Client: How does a binder grip a site where greasy and aromatic side chains sit among polar and charged ones? It has to cover the former without stranding the latter away from water. My target is a DUF302 domain-containing protein from Acetatifactor, and my binder is a nanobody.

Target sequence: MDRLAENQYKLDININQMKKVGFKFDHELEEYVYKFPVYKYNGIPLIFCKLGIDEDTKRIWFNVCDSNNILYSPYYYKEFGKNRIIPQIEKEILKVLNKLKATKVN

Starting nanobody: QVQLQESGGGLVQAGGSLRLSCAASGTIFNYDPMGWYRQAPGKERELVASIFRDDIIDYADSVKGRFTISRDNAKNTVYLQMNSLKPEDTAVYYCAVLRIIDQAEGKFEAYWGQGTQVTVSS

Predicted structure:
Amino acid sequence: MDRLAENQYKLDININQMKKVGFKFDHELEEYVYKFPVYKYNGIPLIFCKLGIDEDTKRIWFNVCDSNNILYSPYYYKEFGKNRIIPQIEKEILKVLNKLKATKVN
Amino acid sequence: QVQLQESGGGLVQAGGSLRLSCAASGTIFNYDPMGWYRQAPGKERELVASIFRDDIIDYADSVKGRFTISRDNAKNTVYLQMNSLKPEDTAVYYCAVLRIIDQAEGKFEAYWGQGTQVTVSS
Repeated sequence: MDRLAENQYKLDININQMKKVGFKFDHELEEYVYKFPVYKYNGIPLIFCKLGIDEDTKRIWFNVCDSNNILYSPYYYKEFGKNRIIPQIEKEILKVLNKLKATKVN
Repeated sequence: QVQLQESGGGLVQAGGSLRLSCAASGTIFNYDPMGWYRQAPGKERELVASIFRDDIIDYADSVKGRFTISRDNAKNTVYLQMNSLKPEDTAVYYCAVLRIIDQAEGKFEAYWGQGTQVTVSS
């Protein structure tokens, strides 16, 4: 099964709409992002997704990272990504894409 | 750039224990995931346990409660404590690390050890 990848979804909303649904300005990335946990252990969120929208194409990009913005590299490297955490991460990302009413680009 | 050397394999009776070690040459950060994989004859290599930062640990369902992964950052070494061993655990066990080369460019490199044989007799 193919892993969720960037640029497979679109969300055509402006900055005012972004703020309304919960996007916040990220000073490190200098972009508006929707940040949400994608993996918790004993109630403590350990892995996050930072989701943004490309201004020109309206396509969604995202990063899967820890609390220090270090990428969770098994998500990005296929041979390491057959762990049991990845399906949970993808499930949470899909929930948010659906909540935001993003549409798949095909 | 990174070389991995496994040790601690061998022959053991069912119900017994083994401790695998994997020493890495070079610098490994706690955010470089390390893991143990195994491959039995005629089967695909499968994840047994992995560790990312000392607090994000994953186990295959077949080993939960019996195996424990840990790392000693001072020794640049990852361990797999294997208890209550079963004949189904018989395999070549490989240590692996996934290094972040360039996070902004999404460049990673995987390094694999040569493997150590674990044989569990009934």

Consultant: Every structure and binding effect here is inferred by computation, not observed. Numbering runs sequentially along each chain, without an antibody scheme. Each round mutates the reference, meaning the best nanobody so far.

Client: Is A104R, in CDR3, predicted to gain or lose affinity?

Consultant: It is predicted to gain, so it becomes the reference. Neither alanine nor arginine steadily touches the target. Elsewhere, binder P33 and Y37 add contacts with target F80, and binder I56 reaches target Y72, so any benefit seems indirect.

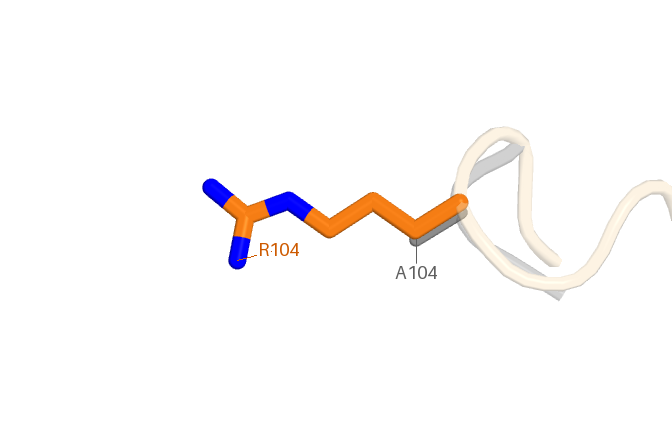
A104R has no target residue near enough to draw; close-ups show old side chains in gray, new ones in orange and target residues in blue. In every panel, a dashed line is a polar contact in that particular model; the discussion ignores those that don't recur across predictions.

Client: Does S50R, in CDR2, make the binder less effective?

Consultant: Yes, far less, by prediction. The serine only grazes target N83, and with arginine the complex cannot be placed reliably. A long, charged side chain probably has no room here.

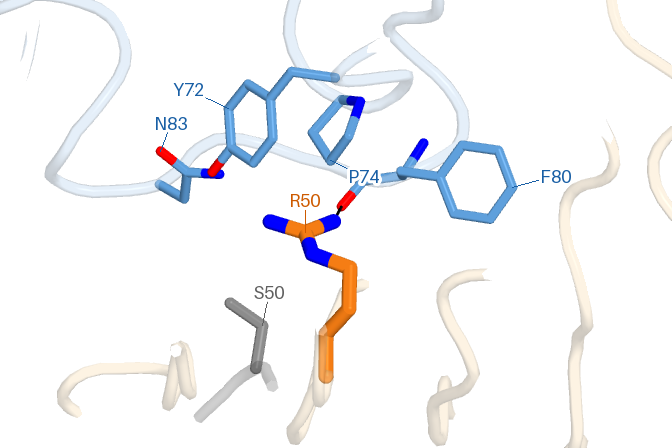
S50R with target Y72, P74, F80 and N83.

Client: Is I56S, also in CDR2, modelled as a stronger or weaker binder than the reference?

Consultant: Much weaker in the prediction. The isoleucine nestles against target L46, I47 and Y72, whereas the serine variant finds no convincing binding position. I infer that this hydrophobic patch needs more cover than a small polar residue gives.

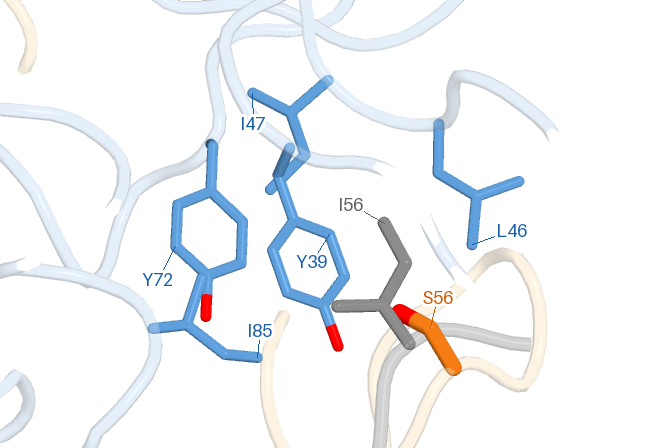
I56S, laid onto the reference pose, with target Y39, L46, I47, Y72 and I85.

Client: Is F108L, in CDR3, expected to gain or lose affinity?

Consultant: Neither; predicted affinity holds, and the reference stays. Phenylalanine rests on target S73 and Y76, and leucine keeps both while reaching Y77. An aromatic ring appears dispensable.

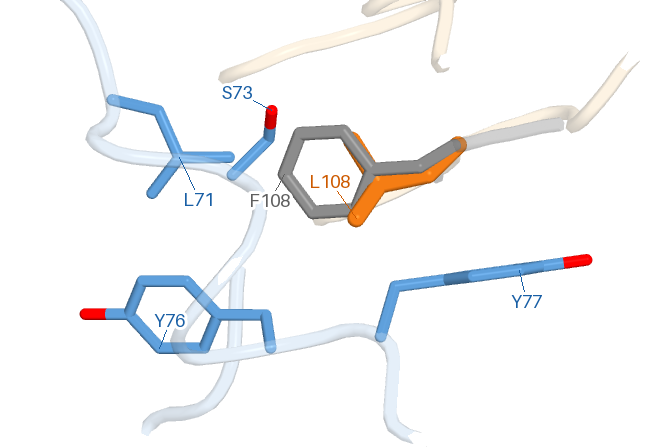
F108L with target L71, S73, Y76 and Y77.

Client: Does F108N make it less effective?

Consultant: Yes, the predicted loss is large. The phenylalanine's packing on target S73 and Y76 gives way to a complex with no dependable arrangement. Asparagine is roughly leucine's size, so its polarity is the likely problem.

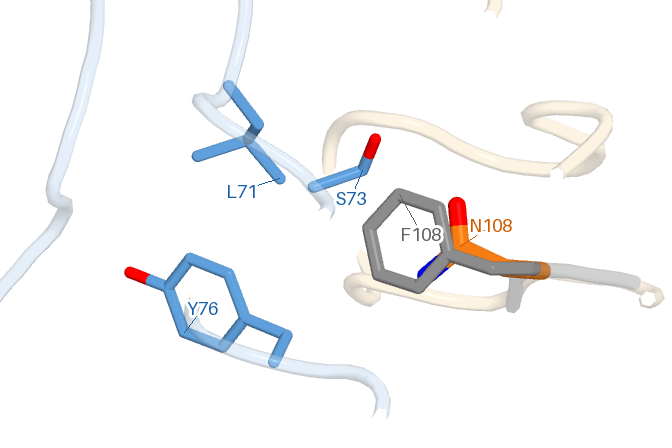
F108N with target L71, S73 and Y76.

Client: Which describes D58E+A96G, stronger or weaker?

Consultant: Weaker, as modelled. In CDR2, glutamate keeps the aspartate's packing on target N83, R84 and I85 and its hydrogen bond to the R84 backbone, adding a salt bridge to R84. In CDR3, glycine hardly reaches target F80, which alanine lies against. Lost packing may outweigh the new charge pair, but the two effects cannot be separated.

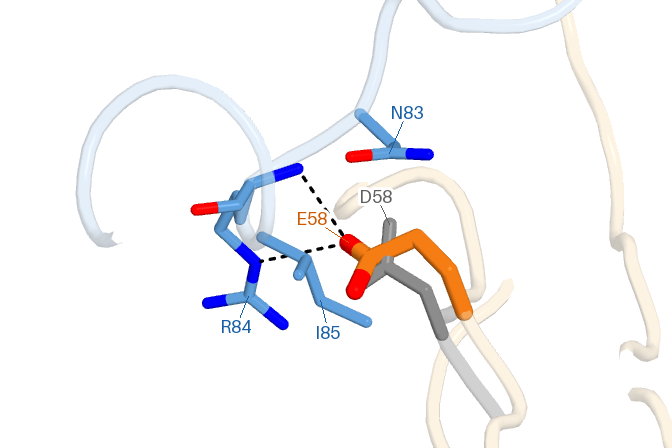
D58E with target N83, R84 and I85.

Client: What happens to predicted affinity with P33T, in CDR1?

Consultant: It is expected to rise, and this is the new reference. Threonine preserves the proline's packing on target P74 and F80 and adds a hydrogen bond to S73. Offering both a methyl and a hydroxyl plausibly suits this mixed surface.

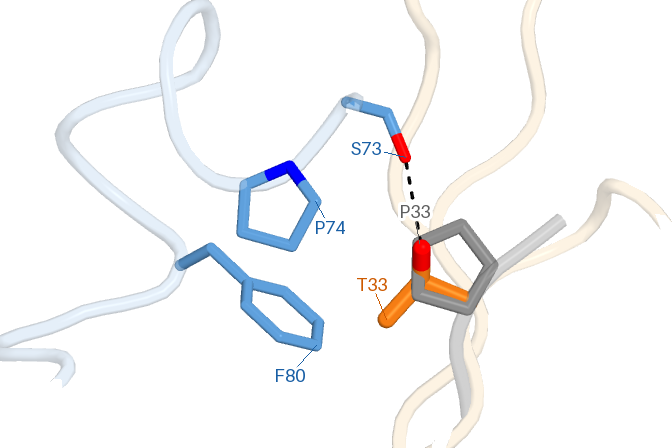
P33T with target S73, P74 and F80.

Client: Does G106N+F108V, both in CDR3, make the binder less effective?

Consultant: No, it is predicted to be more effective, so both mutations carry forward. Glycine has no lasting contact, while asparagine lies against target L71 and Y76. Valine keeps the phenylalanine's hold on target S73 and Y76, trading L71 for Y77. The pair may cover this surface better together, though neither can be credited alone.

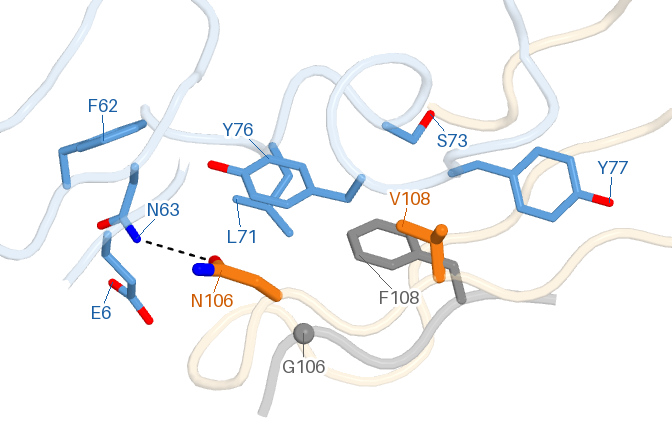
G106N+F108V with target E6, F62, N63, L71, S73, Y76 and Y77.

Client: Is D54E, in CDR2, stronger or weaker?

Consultant: Neither; it is predicted to bind equivalently and is not kept. Neither acid settles against the target, so the extra length probably matters little.

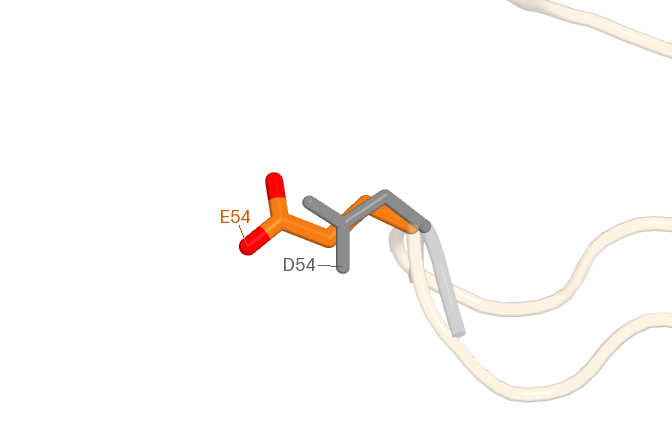
D54E, with no target residue within drawing range.

Client: Is T33S+K107R expected to gain or lose affinity?

Consultant: It is expected to lose. Serine still touches target P74 but gives up the threonine's F80 packing and S73 hydrogen bond. In CDR3, arginine merely brushes target L71, where lysine has no steady contact. I suspect the missing methyl, though the pairing leaves that unproven.

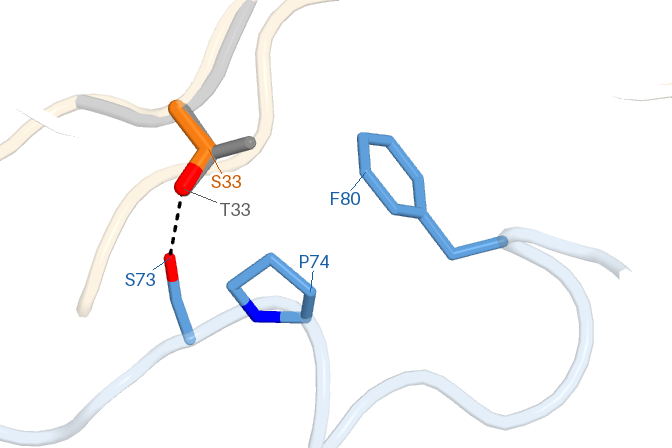
T33S with target S73, P74 and F80.

Client: Does R99K, in CDR3, make it less effective?

Consultant: Yes, in the prediction. Neither residue holds on to the target, but binder Y31 in CDR1 loses its hydrogen bonds to target D66 and N68. Arginine might support the loops' shape; its own contacts do not explain the loss.

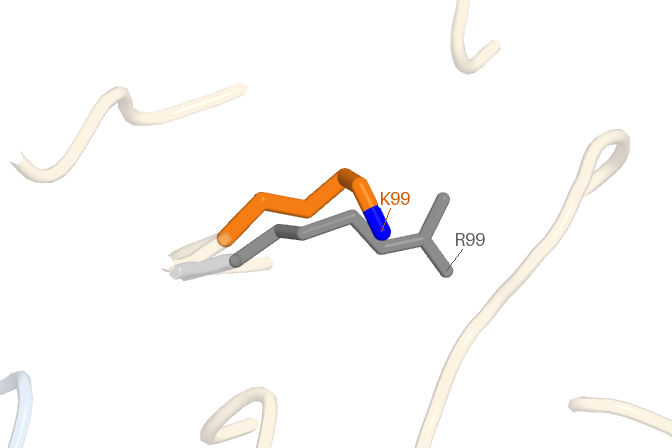
R99K, with no target residue close enough to show.

Client: Stronger or weaker for Y59F, in CDR2?

Consultant: Neither; computed binding is equivalent, and the reference stands. Neither ring engages the target steadily, so the hydroxyl seems to add little.

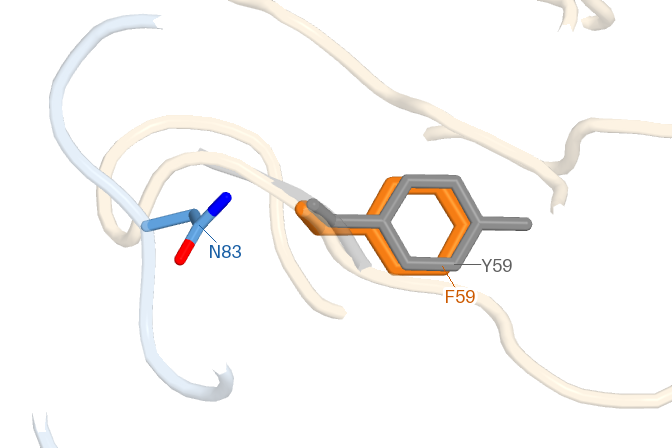
Y59F with target N83.

Client: Would you expect S50T+I100E to gain or lose predicted affinity?

Consultant: Predicted affinity holds, so the reference is unchanged. Serine 50 rests on target F80 in this reference, whereas threonine only skims Y72 and P74. In CDR3, glutamate retains the isoleucine's packing on target L71 and adds a hydrogen bond to its backbone. Gains and losses may cancel. Binder Y31 again loses its hydrogen bonds, so their loss need not mean a weaker prediction.

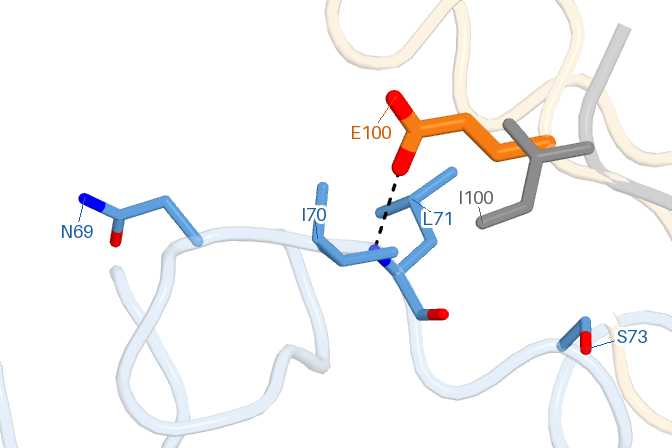
I100E with target N69, I70, L71 and S73.

Client: Does L98Y+A110I, both in CDR3, make the binder less effective?

Consultant: Yes, that is the expectation. Leucine spans target S73, P74, Y77 and F80, while tyrosine keeps only Y77 and F80. Position 110 touches target Y77 as either alanine or isoleucine. The added bulk may fit poorly, but either mutation could be responsible.

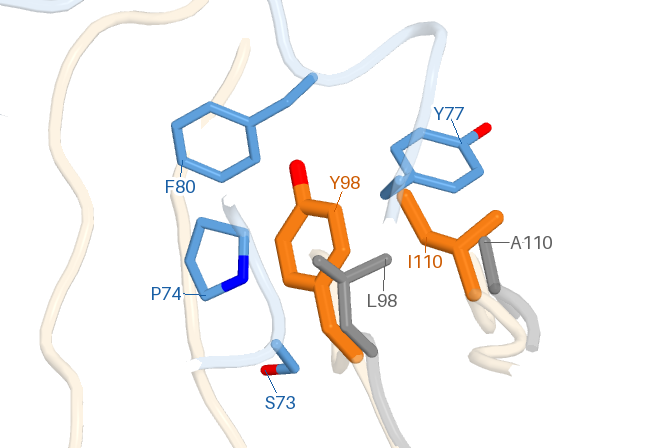
L98Y+A110I with target S73, P74, Y77 and F80.

Client: Is D58E+V108I modelled as a stronger binder or a weaker one?

Consultant: A weaker one, by prediction. Glutamate keeps the packing on target N83, R84 and I85 and the hydrogen bond to the R84 backbone, but loses the aspartate's bond to the I85 backbone. Isoleucine keeps target S73 and Y76 but lets go of Y77. Both pairs containing D58E fare worse, which casts suspicion on it without isolating it.

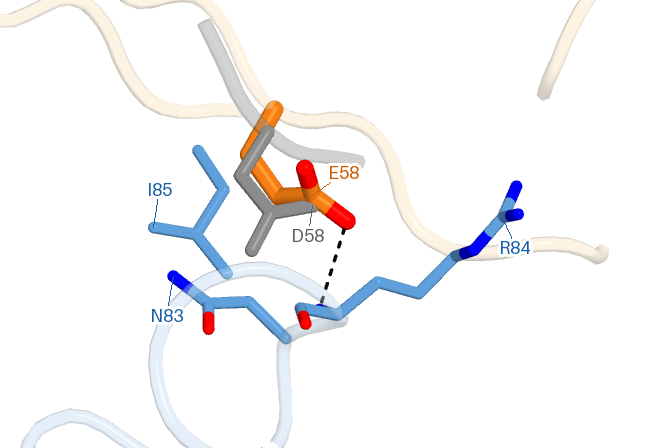
D58E with target N83, R84 and I85.

Client: Is D55S, in CDR2, predicted to gain or lose affinity?

Consultant: It is predicted to lose. Aspartate makes only glancing contact with target L46, and serine makes no steady contact. So small a difference hardly explains the result. Binder Y31 also loses its hydrogen bonds, but that is an unreliable guide.

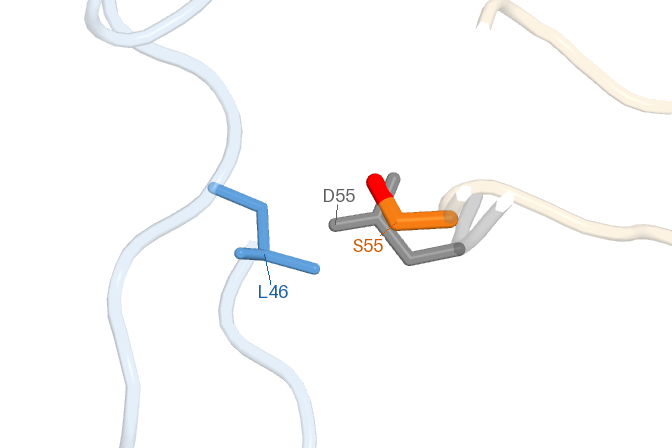
D55S with target L46.

Client: Does R104H make it less effective?

Consultant: No; it is modelled as equally effective, and arginine stays. Histidine also makes no lasting target contact, which suggests that the earlier gain here does not depend on arginine specifically.

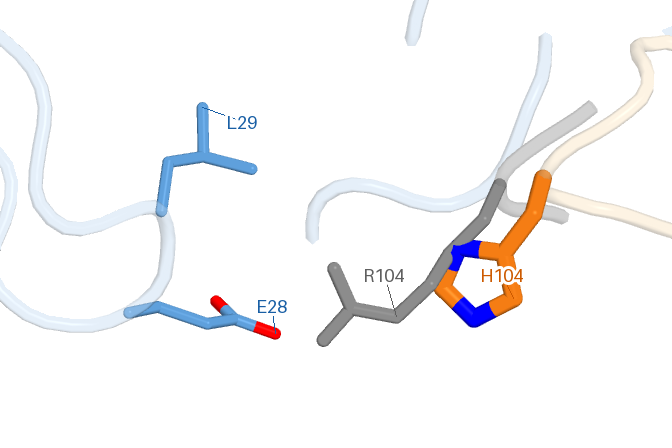
R104H with target E28 and L29.

Client: Which describes L98N, stronger or weaker?

Consultant: Weaker, as computed. Asparagine forms hydrogen bonds with target S73 and still touches F80, but abandons the leucine's packing on P74 and Y77. The polar bonds apparently do not repay the lost hydrophobic fit. Tyrosine also misses P74, consistent with leucine's shape mattering.

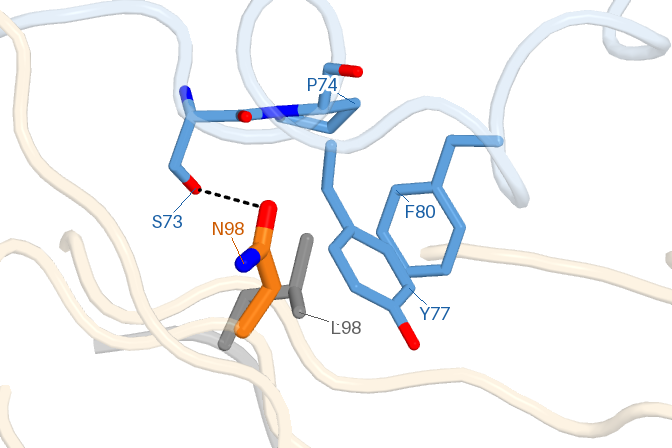
L98N with target S73, P74, Y77 and F80.

Client: Which design comes out best overall?

Consultant: The one carrying P33T+A104R+G106N+F108V. Its predicted binding is far better than the starting nanobody's, although the modelled interface is only moderately certain.

Final nanobody: QVQLQESGGGLVQAGGSLRLSCAASGTIFNYDTMGWYRQAPGKERELVASIFRDDIIDYADSVKGRFTISRDNAKNTVYLQMNSLKPEDTAVYYCAVLRIIDQRENKVEAYWGQGTQVTVSS

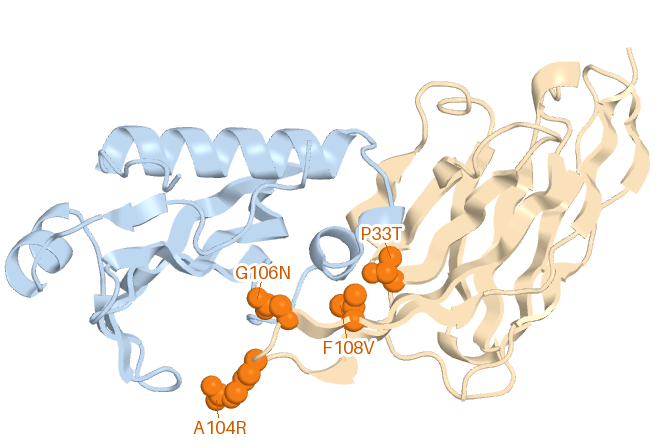
The whole final complex, with the target pale blue, the binder pale orange and side chains that differ from the start as orange spheres.

Client: So what does this target want from a binder?

Consultant: The predictions favor closely fitted hydrophobic cover, with hydrogen bonds that cost no packing. On the target surface running from S73 to F80, that means leucine at binder position 98, threonine at 33 and a nonpolar residue at 108, where valine accompanied by N106 does best. Binder I56 supplies the hydrophobic side chain for target L46, I47 and Y72, while framework Y37 and L47 help cover target F80.

Among the polar contacts, the predictions favor keeping binder D58 against the backbone of target R84 and I85. Binder R53 pairs with target D66, and binder Q103 bonds to the backbone of target N69 and L71, though neither is tested by mutation. Binder R99 and D55 also look worth keeping despite little direct contact, while positions 54, 59 and 104 tolerate the replacements tried.

They favor a small residue at 50, and argue against arginine there, serine at 56, and asparagine at 98 or 108. Above all, they disfavor giving up a snug nonpolar contact for a polar one.